Engineer: We have a 90-residue minibinder against PilP, a type IV pilus assembly protein from Rhodobacterales; the target sequence may be one domain of it.

Target sequence: MAESQTPKNVADTATIRAEIDLRRLSLLGVMGTEENPSALLRLPSGETAKVEPGTQVGRQVVAAIDDRGLALADHTGRTTWIQMPETRRGS
Starting binder: PSEAFKKAKSIDDVKAALLAMAKENGLKLRKGEIDLGTFMFMGYKQAKSKKDKLEIIKHLRNNAKIQPKSSSIYKLFIIGAAEFEKELNN

The two are predicted to dock like this:
């Protein structure tokens, strides 16, 4: 299991301000501690980005990361959840 | 809301007002919490109507509920929502 920890293309705490298609965004995993959670996202470009609460993703911001997955908030504060990949294994 | 927040126009102004609010309430925010809080407070500032501002206050409280209750960002969101609500009800 060596594929998950190769950091060459991982942008550490990157500010992801470009407008992106959130439907093409996928959550690869959650890591860190309850106090300092982080997550790995697959961007529509195919790149992997490490994010934490406060990281901007397109026009939204990461509001929370926990065992449910990752919450994104828009500029009005409305949130949507991206669930862990197991809920998308229909392929 | 503080006079600094009421006068704030830029993201840097909002961030400064947020940090002052946190200091006054004994809250220690991590960098990510500062960025998240600034984003949410800026959303309130940029809302055009009272109806939109009320909706943002509701969402701010919802965002507090998904944070750990012991966290500074939880407390900041509760305090901020209350301050914004008082402003709109005057």
């Amino acid at each position: 299991m060596a594929e998950s920890q190769t950091p060459k293309n991982v942008a550490d705490t990157a500010t992801i301000r470009a407008e992106i298609d959130l439907r093409r965004l996928s959550l690869l995993g959650v890591m860190g501690t309850e106090e300092n959670p982080s997550a790995l996202l697959r961007l529509p470009s195919g790149e992997t980005a490490k994010v934490e609460p406060g990281t901007q993703v397109g026009r939204q911001v990461v509001a929370a990361i926990d065992d449910r997955g990752l919450a994104l908030a828009d500029h009005t504060g409305r949130t949507t959840w991206i669930q862990m990949p197991e809920t998308r294994r229909g392929s | 809301p503080s006079e600094a927040f009421k006068k704030a126009k830029s993201i840097d102004d909002v961030k400064a007002a947020l940090l002052a609010m946190a200091k006054e309430n004994g809250l220690k925010l991590r960098k990510g919490e500062i960025d998240l809080g600034t984003f949410m407070f800026m959303g309130y500032k940029q809302a055009k109507s009272k109806k939109d501002k009320l909706e943002i206050i509701k969402h701010l409280r919802n965002n507090a509920k998904i944070q750990p209750k012991s966290s500074s960002i939880y407390k900041l969101f509760i305090i901020g929502a209350a301050e914004f609500e008082k402003e709109l009800n005057n």

How does the starting design sit?

Analyst: In the modelled complex, helices 3 and 4 of the binder do most of the work. On helix 3, binder Leu36 rests on target Val61 and Ala63, Phe39 covers target Gln60, Val61, Asp74 and His75, Met40 leans on Gly77, and Asp35 lies against Gly54. On helix 4, Ile56 meets target Thr76, His59 hydrogen-bonds to the backbone of Thr76 and covers Thr76, Gly77 and Arg78, Asn63 hydrogen-bonds to the backbone of Gly77, and Ile66 fills in against Ala64 and Trp81. Two loop residues add polar contacts: Arg30 to target Asn36, and Gln67 to the backbone of Ala63. The structures, and the direction of every binding change discussed here, come from computation; no measurement confirms them.

Engineer: The first candidate combines F39V, H59R and Q67L. That changes the broad aromatic contact on helix 3, the His59 contacts around target Thr76, and the Gln67 hydrogen bond to Ala63. What happens?

Analyst: Together they are disfavored by the calculation, so the parent sequence stays as it is. The model gives no reliable placement for the new side chains. One likely factor is Leu67, which puts a greasy side chain where a polar one was bonding, but the three mutations can't be separated.

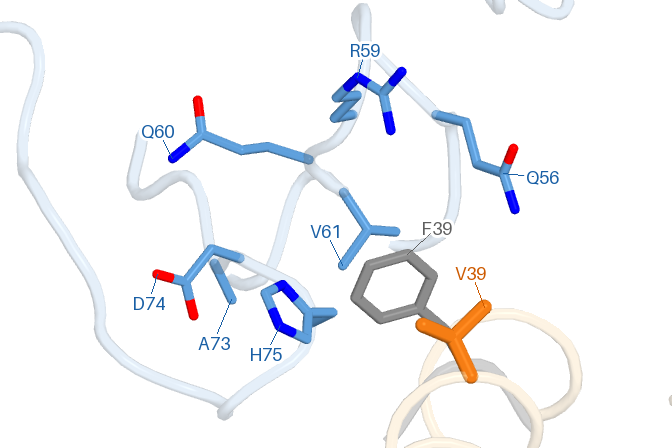
F39V laid onto the earlier design's pose, with the old side chain gray, the new one orange and target residues including Val61, Asp74 and His75 in blue. Here and below, any dashes link polar atoms that lie close in one sampled model; the text counts only contacts that most of the models share.

Engineer: Next, G32T, H59D and I66Y. Gly32, on helix 3, only grazes target Pro53 and Gly54. His59 holds the Thr76 backbone, and Ile66 sits against Ala64 and Trp81.

Analyst: Predicted affinity decreases, and the parent sequence is kept. No dependable new contacts can be read from the model. Tyr66 is bulkier than Ile and carries a polar group, so it may suit the greasy spot by Ala64 and Trp81 less well. That is an inference about one of three simultaneous changes.

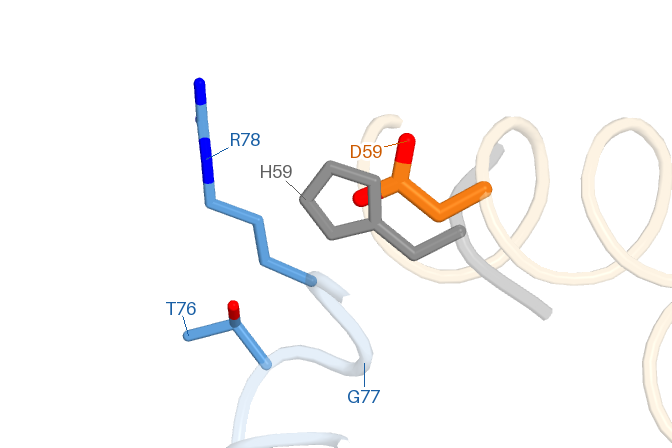
H59D laid onto the earlier design's pose, with target Thr76, Gly77 and Arg78.

Engineer: What about I56A, H59M and Q67F? Ile56 touches target Thr76, while His59 and Gln67 each hydrogen-bond to target backbone, at Thr76 and Ala63.

Analyst: This set is predicted to be damaging, and the parent sequence doesn't change. The binding arrangement is too uncertain to describe contacts for Ala56, Met59 or Phe67. Met and Phe side chains are nonpolar and can't replace the two lost hydrogen bonds, which probably contributes.

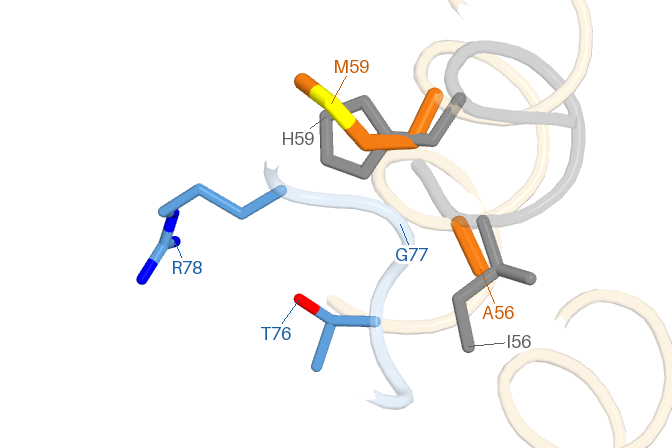
I56A and H59M beside target Thr76, Gly77 and Arg78.

Engineer: The next candidate carries F39W, H59D and I66L. Phe39 spans target Gln60, Val61, Asp74 and His75; His59 and Ile66 have the roles already described.

Analyst: The calculation predicts weaker binding, so the parent sequence holds. Where the new side chains would rest is unclear. Trp is larger than Phe and may crowd this patch, though Asp59 or Leu66 could equally be responsible.

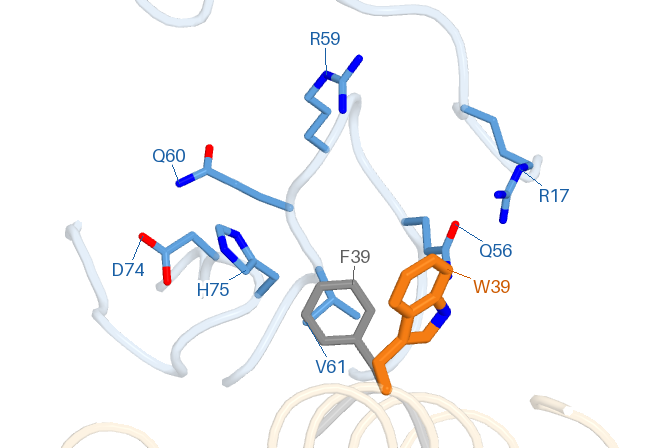
F39W laid onto the earlier design's pose, with target residues including Gln60, Val61, Asp74 and His75.

Engineer: Now G32W, L36I and I66V. Gly32 is at the edge near target Pro53 and Gly54, Leu36 covers Val61 and Ala63, and Ile66 covers Ala64 and Trp81. Two of these swaps look gentle.

Analyst: Even so, the trio is predicted to diminish binding, and the parent sequence remains. The model commits to no contacts for the mutated residues. The most drastic change is Trp32, which places a large ring where there was no side chain, so crowding is a reasonable suspicion. The gentler swaps aren't cleared by that.

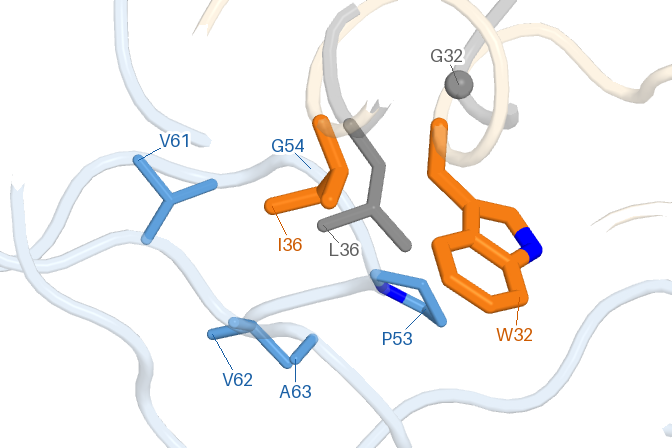
G32W and L36I, with target Pro53, Gly54, Val61, Val62 and Ala63.

Engineer: Consider R30N, L36E and G43A. Arg30 hydrogen-bonds to target Asn36, Leu36 sits on Val61 and Ala63, and Gly43, further along helix 3, just reaches His75.

Analyst: Disfavored again; the parent sequence is retained. There is no trustworthy position for the altered residues. Glu36 would set a negative charge against greasy Val61 and Ala63, a plausible cost, although the other two mutations come with it.

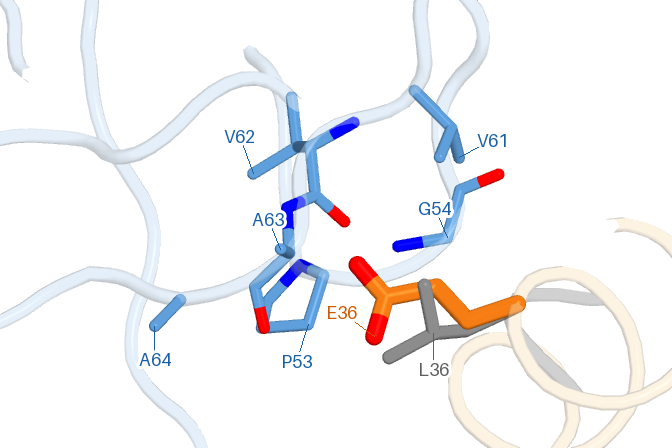
L36E laid onto the earlier design's pose, with target residues including Val61, Ala63 and Ala64.

Engineer: How do G32F, F39L and I56A fare together? They alter the near-empty spot by target Pro53 and Gly54, the aromatic contact with Val61, Asp74 and His75, and the Ile56 contact with Thr76.

Analyst: Predicted affinity drops, leaving the parent sequence in place. The variant's contacts can't be assigned with confidence. Ala56 has much less side chain to offer Thr76 than Ile does, which may be part of the loss.

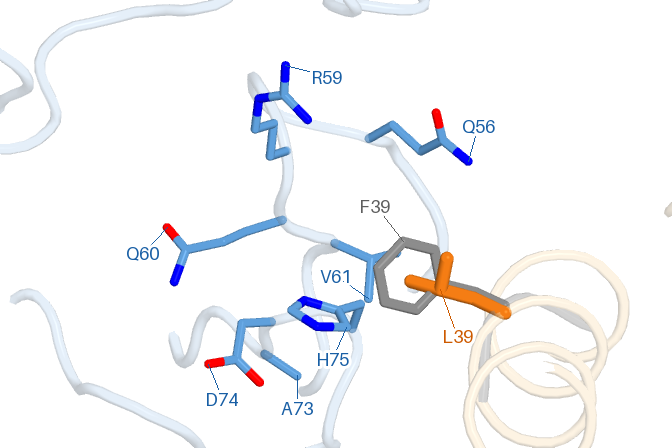
F39L laid onto the earlier design's pose, with target residues including Gln60, Val61, Asp74 and His75.

Engineer: Then R30E, L36A and H59F. Before the change, Arg30 bonds to target Asn36, Leu36 covers Val61 and Ala63, and His59 bonds to the Thr76 backbone while covering Gly77 and Arg78.

Analyst: The combination is predicted to be damaging, and the parent sequence is unaltered. The model doesn't settle on an interface for it. Phe59 keeps an aromatic ring but can't make the side-chain hydrogen bond to Thr76, a likely contributor alongside the reversed charge at 30 and the smaller residue at 36.

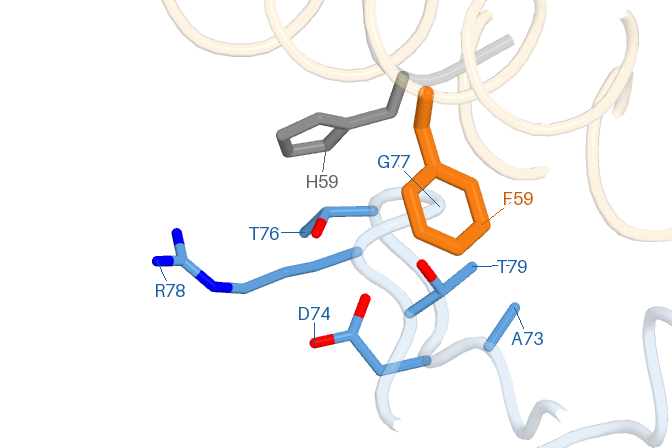
H59F laid onto the earlier design's pose, with target residues including Thr76, Gly77 and Arg78.

Engineer: The next candidate stays on helix 4: H59N, N63Y and I66L. His59 and Asn63 hydrogen-bond to the backbones of target Thr76 and Gly77, and Ile66 lies on Ala64 and Trp81.

Analyst: The calculation disfavors it, so the parent sequence is still the base. None of the three new residues has a dependable placement. Tyr63 is far larger than Asn and may not fit beside Gly77. Asn59 keeps a polar side chain, but nothing here tests it alone.

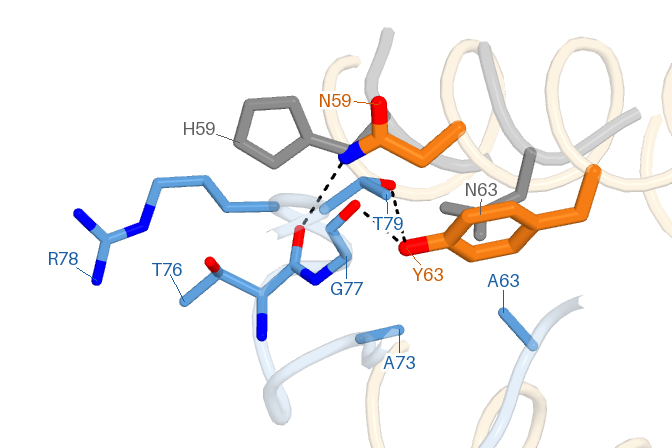
H59N and N63Y, with target residues including Thr76, Gly77, Arg78 and Thr79.

Engineer: What about G32I, L36F and I66V? The residues replaced are the glycine near target Pro53 and Gly54, the leucine on Val61 and Ala63, and the isoleucine on Ala64 and Trp81.

Analyst: All three stay greasy or become so, yet binding is predicted to weaken, and the parent sequence carries on. The modelled contacts are too unsure to report. Phe36 is bulkier than Leu and may be too large for its place, an inference this mixed set can't prove.

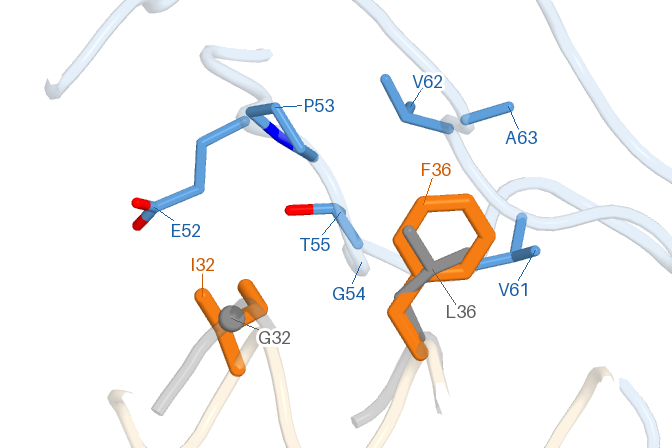
G32I and L36F, with target residues including Pro53, Gly54, Val61 and Ala63.

Engineer: Next come R30K, D35L and Q67F. Arg30 bonds to target Asn36, Asp35 lies against Gly54, and Gln67 bonds to the Ala63 backbone.

Analyst: This one is also predicted to be damaging, and the parent sequence stands. No new contact can be stated reliably. Lys30 preserves the positive charge, so Phe67, greasy where Gln was polar, is an easier suspect. Leu35 remains a possible cause too.

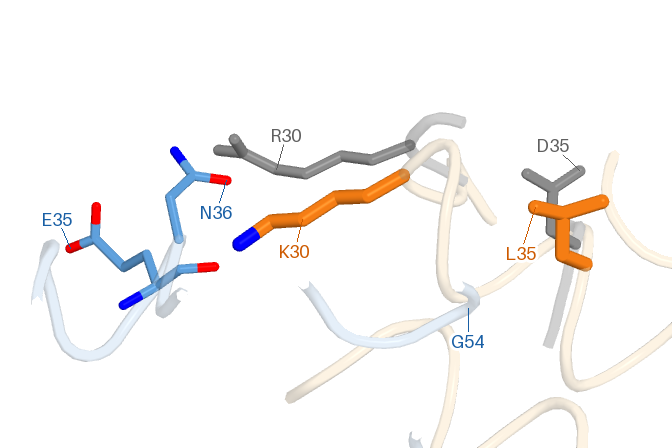
R30K and D35L laid onto the earlier design's pose, with target Glu35, Asn36 and Gly54.

Engineer: Now G43Q, H59N and N63L. Gly43 barely reaches target His75, His59 bonds to the Thr76 backbone and covers Thr76, Gly77 and Arg78, and Asn63 bonds to the Gly77 backbone.

Analyst: The calculation strongly favors this candidate, with a large predicted gain in affinity. It becomes the new parent sequence. Gln43 now rests on His75. Asn59 keeps the bond to Thr76 and still covers Thr76 and Gly77, though not Arg78. Leu63 gives up its predecessor's hydrogen bond and packs against Thr79. Binder Glu55, itself unchanged, forms a salt bridge with target Arg78. A likely help is that Gln43 supplies a side chain where glycine had none, but the credit belongs to the set.

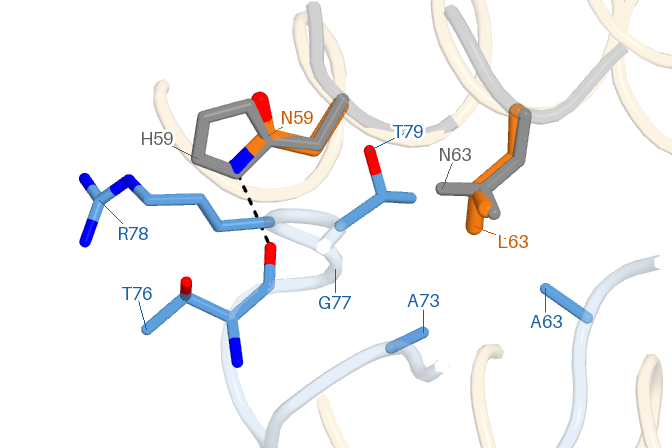
H59N and N63L, with target residues including Thr76, Gly77, Arg78 and Thr79.

Engineer: Building on that, take R30K, F39M and Y44F. In the new parent sequence, Arg30 has a salt bridge with target Glu35 as well as its bond to Asn36. Phe39 covers Gln56, Val61, Asp74 and His75, and Tyr44 has no steady contact with the target.

Analyst: Predicted affinity falls sharply, so the parent sequence is not replaced. The model loses any clear view of the interface. The old contacts don't explain so large a drop: Lys keeps the charge, Met stays greasy, and Tyr44 wasn't steadily touching the target.

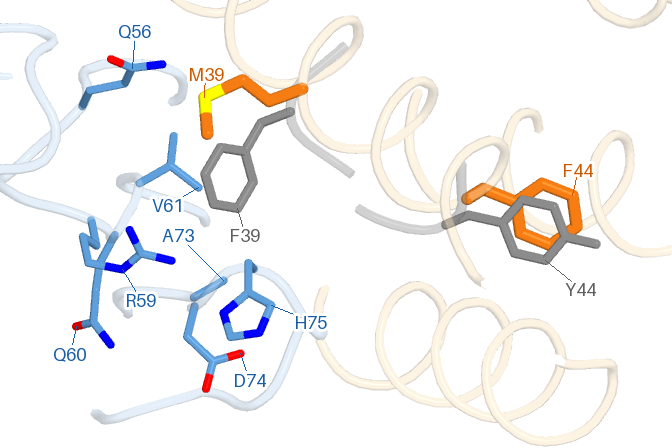
F39M and Y44F, with target residues including Val61, Asp74 and His75.

Engineer: Another set on helix 3: G32N, D35H and Q43N. Gly32 grazes target Pro53 and Gly54, Asp35 sits on Gly54, and Gln43 rests on His75.

Analyst: It is disfavored, and the parent sequence stays. This time the contacts are readable. Asn32 packs against Glu52 and Pro53 and hydrogen-bonds to the Pro53 backbone, His35 remains on Gly54, and Asn43 touches His75 and bonds to its backbone. These look like gains, so the contacts don't account for the result. Extra hydrogen bonds don't guarantee better predicted binding.

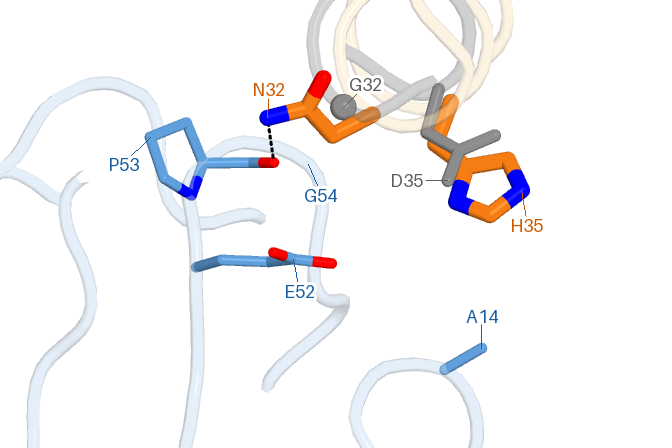
G32N and D35H, with target Ala14, Glu52, Pro53 and Gly54.

Engineer: R30K and F39M return, now with D35T. Arg30 pairs with target Glu35 and bonds to Asn36, Asp35 lies on Gly54, and Phe39 covers Gln56, Val61, Asp74 and His75.

Analyst: This combination is predicted to be advantageous, a plain gain, and it becomes the parent sequence. Lys30 bonds to the Glu35 backbone, Thr35 only brushes Gly54, and Met39 keeps Val61 and His75. Elsewhere, binder Met40 now also meets Thr76, and Leu63 also meets Gly77. Met39 probably works because it stays greasy against Val61. The earlier set with K30 and M39 had Y44F instead of D35T; which of those differences matters is unresolved.

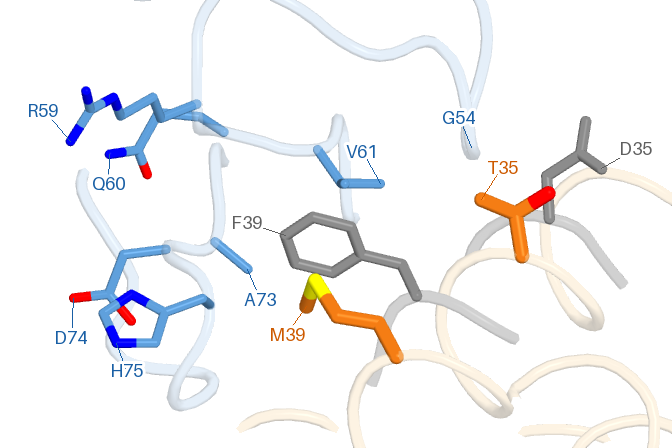
D35T and F39M, with target residues including Gly54, Val61, Asp74 and His75.

Engineer: From there, T35E, Q43N and L63F. Thr35 barely meets target Gly54, Gln43 rests on His75, and Leu63 packs against Gly77 and Thr79.

Analyst: Binding is predicted to suffer badly, and the parent sequence is kept. No convincing arrangement emerges for the variant. Phe63 is larger than Leu and may crowd Gly77 and Thr79, though Glu35 and Asn43 share the suspicion.

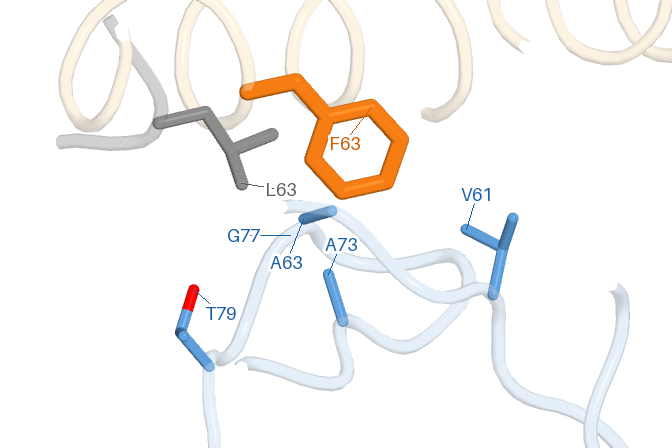
L63F, with target Val61, Ala63, Ala73, Gly77 and Thr79.

Engineer: What do M40I, Q43E and Q67R do? Met40 touches target Thr76 and Gly77, Gln43 touches His75, and Gln67 bonds to the Ala63 backbone.

Analyst: They are predicted to be tolerated, with affinity about unchanged, so the parent sequence remains. Ile40 keeps Gly77 but drops Thr76, while Glu43 holds His75 and adds Thr76. Arg67 loses the hydrogen bond and only skims Ala63 and Ala64. Leu63 trades Gly77 for Ala73, and the backbone of binder Ile66 bonds to target Arg68. The likeliest reading is that gains and losses roughly cancel.

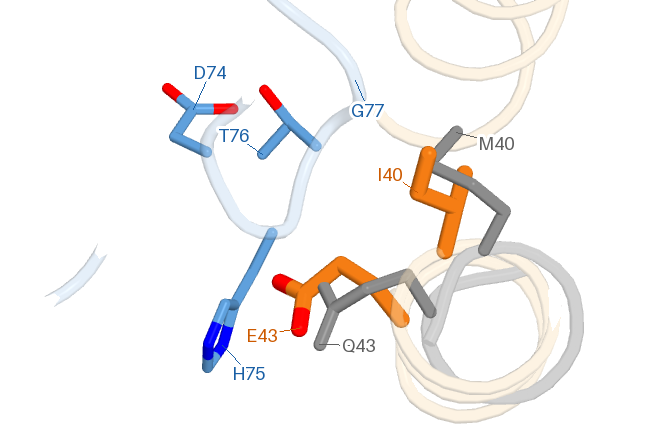
M40I and Q43E, with target Asp74, His75, Thr76 and Gly77.

Engineer: Now M39E, Q43D and L63N, the last restoring the original Asn63. Met39 covers target Val61 and His75, Gln43 touches His75, and Leu63 packs against Gly77 and Thr79.

Analyst: The calculation disfavors this heavily; the parent sequence survives. The new side chains have no believable placement. Glu39 would put a charge beside greasy Val61, a probable penalty, but the set doesn't show how much each mutation costs.

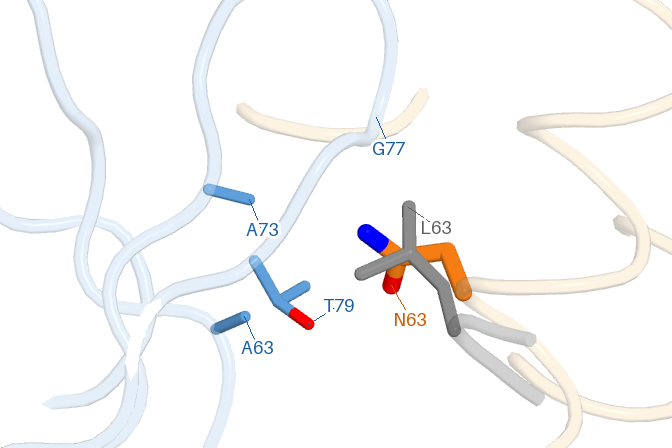
L63N, with target Ala63, Ala73, Gly77 and Thr79.

Engineer: And L36I, I56W and I66V? Leu36 covers target Ala63, Ile56 meets Thr76, and Ile66 fits against Ala64 and Trp81.

Analyst: A large loss of affinity is predicted, and the parent sequence stays. The model can't place the variant securely. Trp56 is much bulkier than Ile and may not fit near Thr76, yet the subtler changes at 36 and 66 can't be excused.

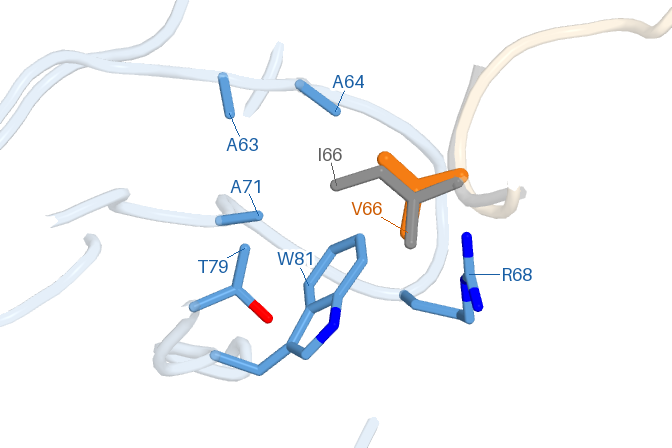
I66V laid onto the earlier design's pose, with target residues including Ala64, Arg68 and Trp81.

Engineer: Which sequence is best overall, then?

Analyst: The parent sequence from the R30K, D35T and F39M candidate, which also carries G43Q, H59N and N63L. It is predicted to bind far better than the starting design.

Final binder: PSEAFKKAKSIDDVKAALLAMAKENGLKLKKGEITLGTMMFMQYKQAKSKKDKLEIIKNLRNLAKIQPKSSSIYKLFIIGAAEFEKELNN

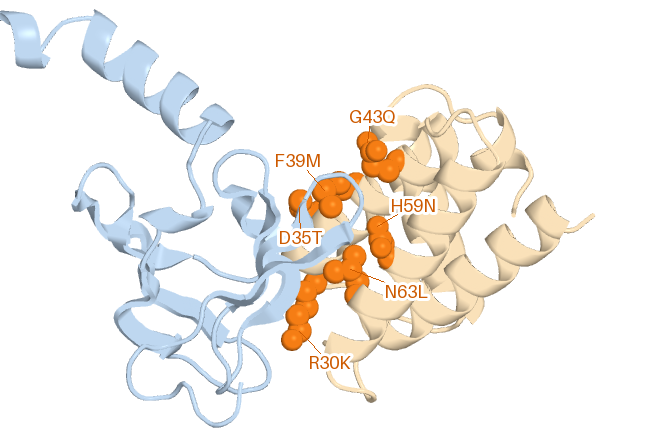
The whole final complex, target pale blue and binder pale orange, with side chains that differ from the start as orange spheres.

Engineer: What does this target want from a binder?

Analyst: The predictions favor a greasy core with polar contacts around it. Leu36 on target Ala63, Ile56 on Thr76 and Ile66 by Ala64 and Trp81 are best left alone: every set that changes them loses, even with similar greasy residues, though always in company. Position 39 wants a greasy side chain, with Met in the best design; sets with Val, Leu, Trp or Glu lose. Position 63 favors Leu against Gly77 and Thr79, over Asn or the bulky Tyr and Phe. Met40 suits Thr76 and Gly77, and Ile seems tolerable.

Among the polar positions, 59 favors an uncharged side chain that can bond to the Thr76 backbone, and Asn does this in the best design. Gln43 gives His75 a partner; Glu is tolerated in one set, while sets with Ala, Asn or Asp lose. Gln67 bonds to the Ala63 backbone, and polar Arg is tolerated there, unlike Leu or Phe. At 30, a positive charge near Glu35 looks preferable to Asn or Glu, though Lys also appears in losing sets. Thr35 is favored only as part of its set.

The things to avoid are charge against Val61 and Ala63, oversized rings at 56 or 63, and any side chain at Gly32, since every replacement tried there loses. Because mutations always arrive in threes, these are leanings to test one at a time.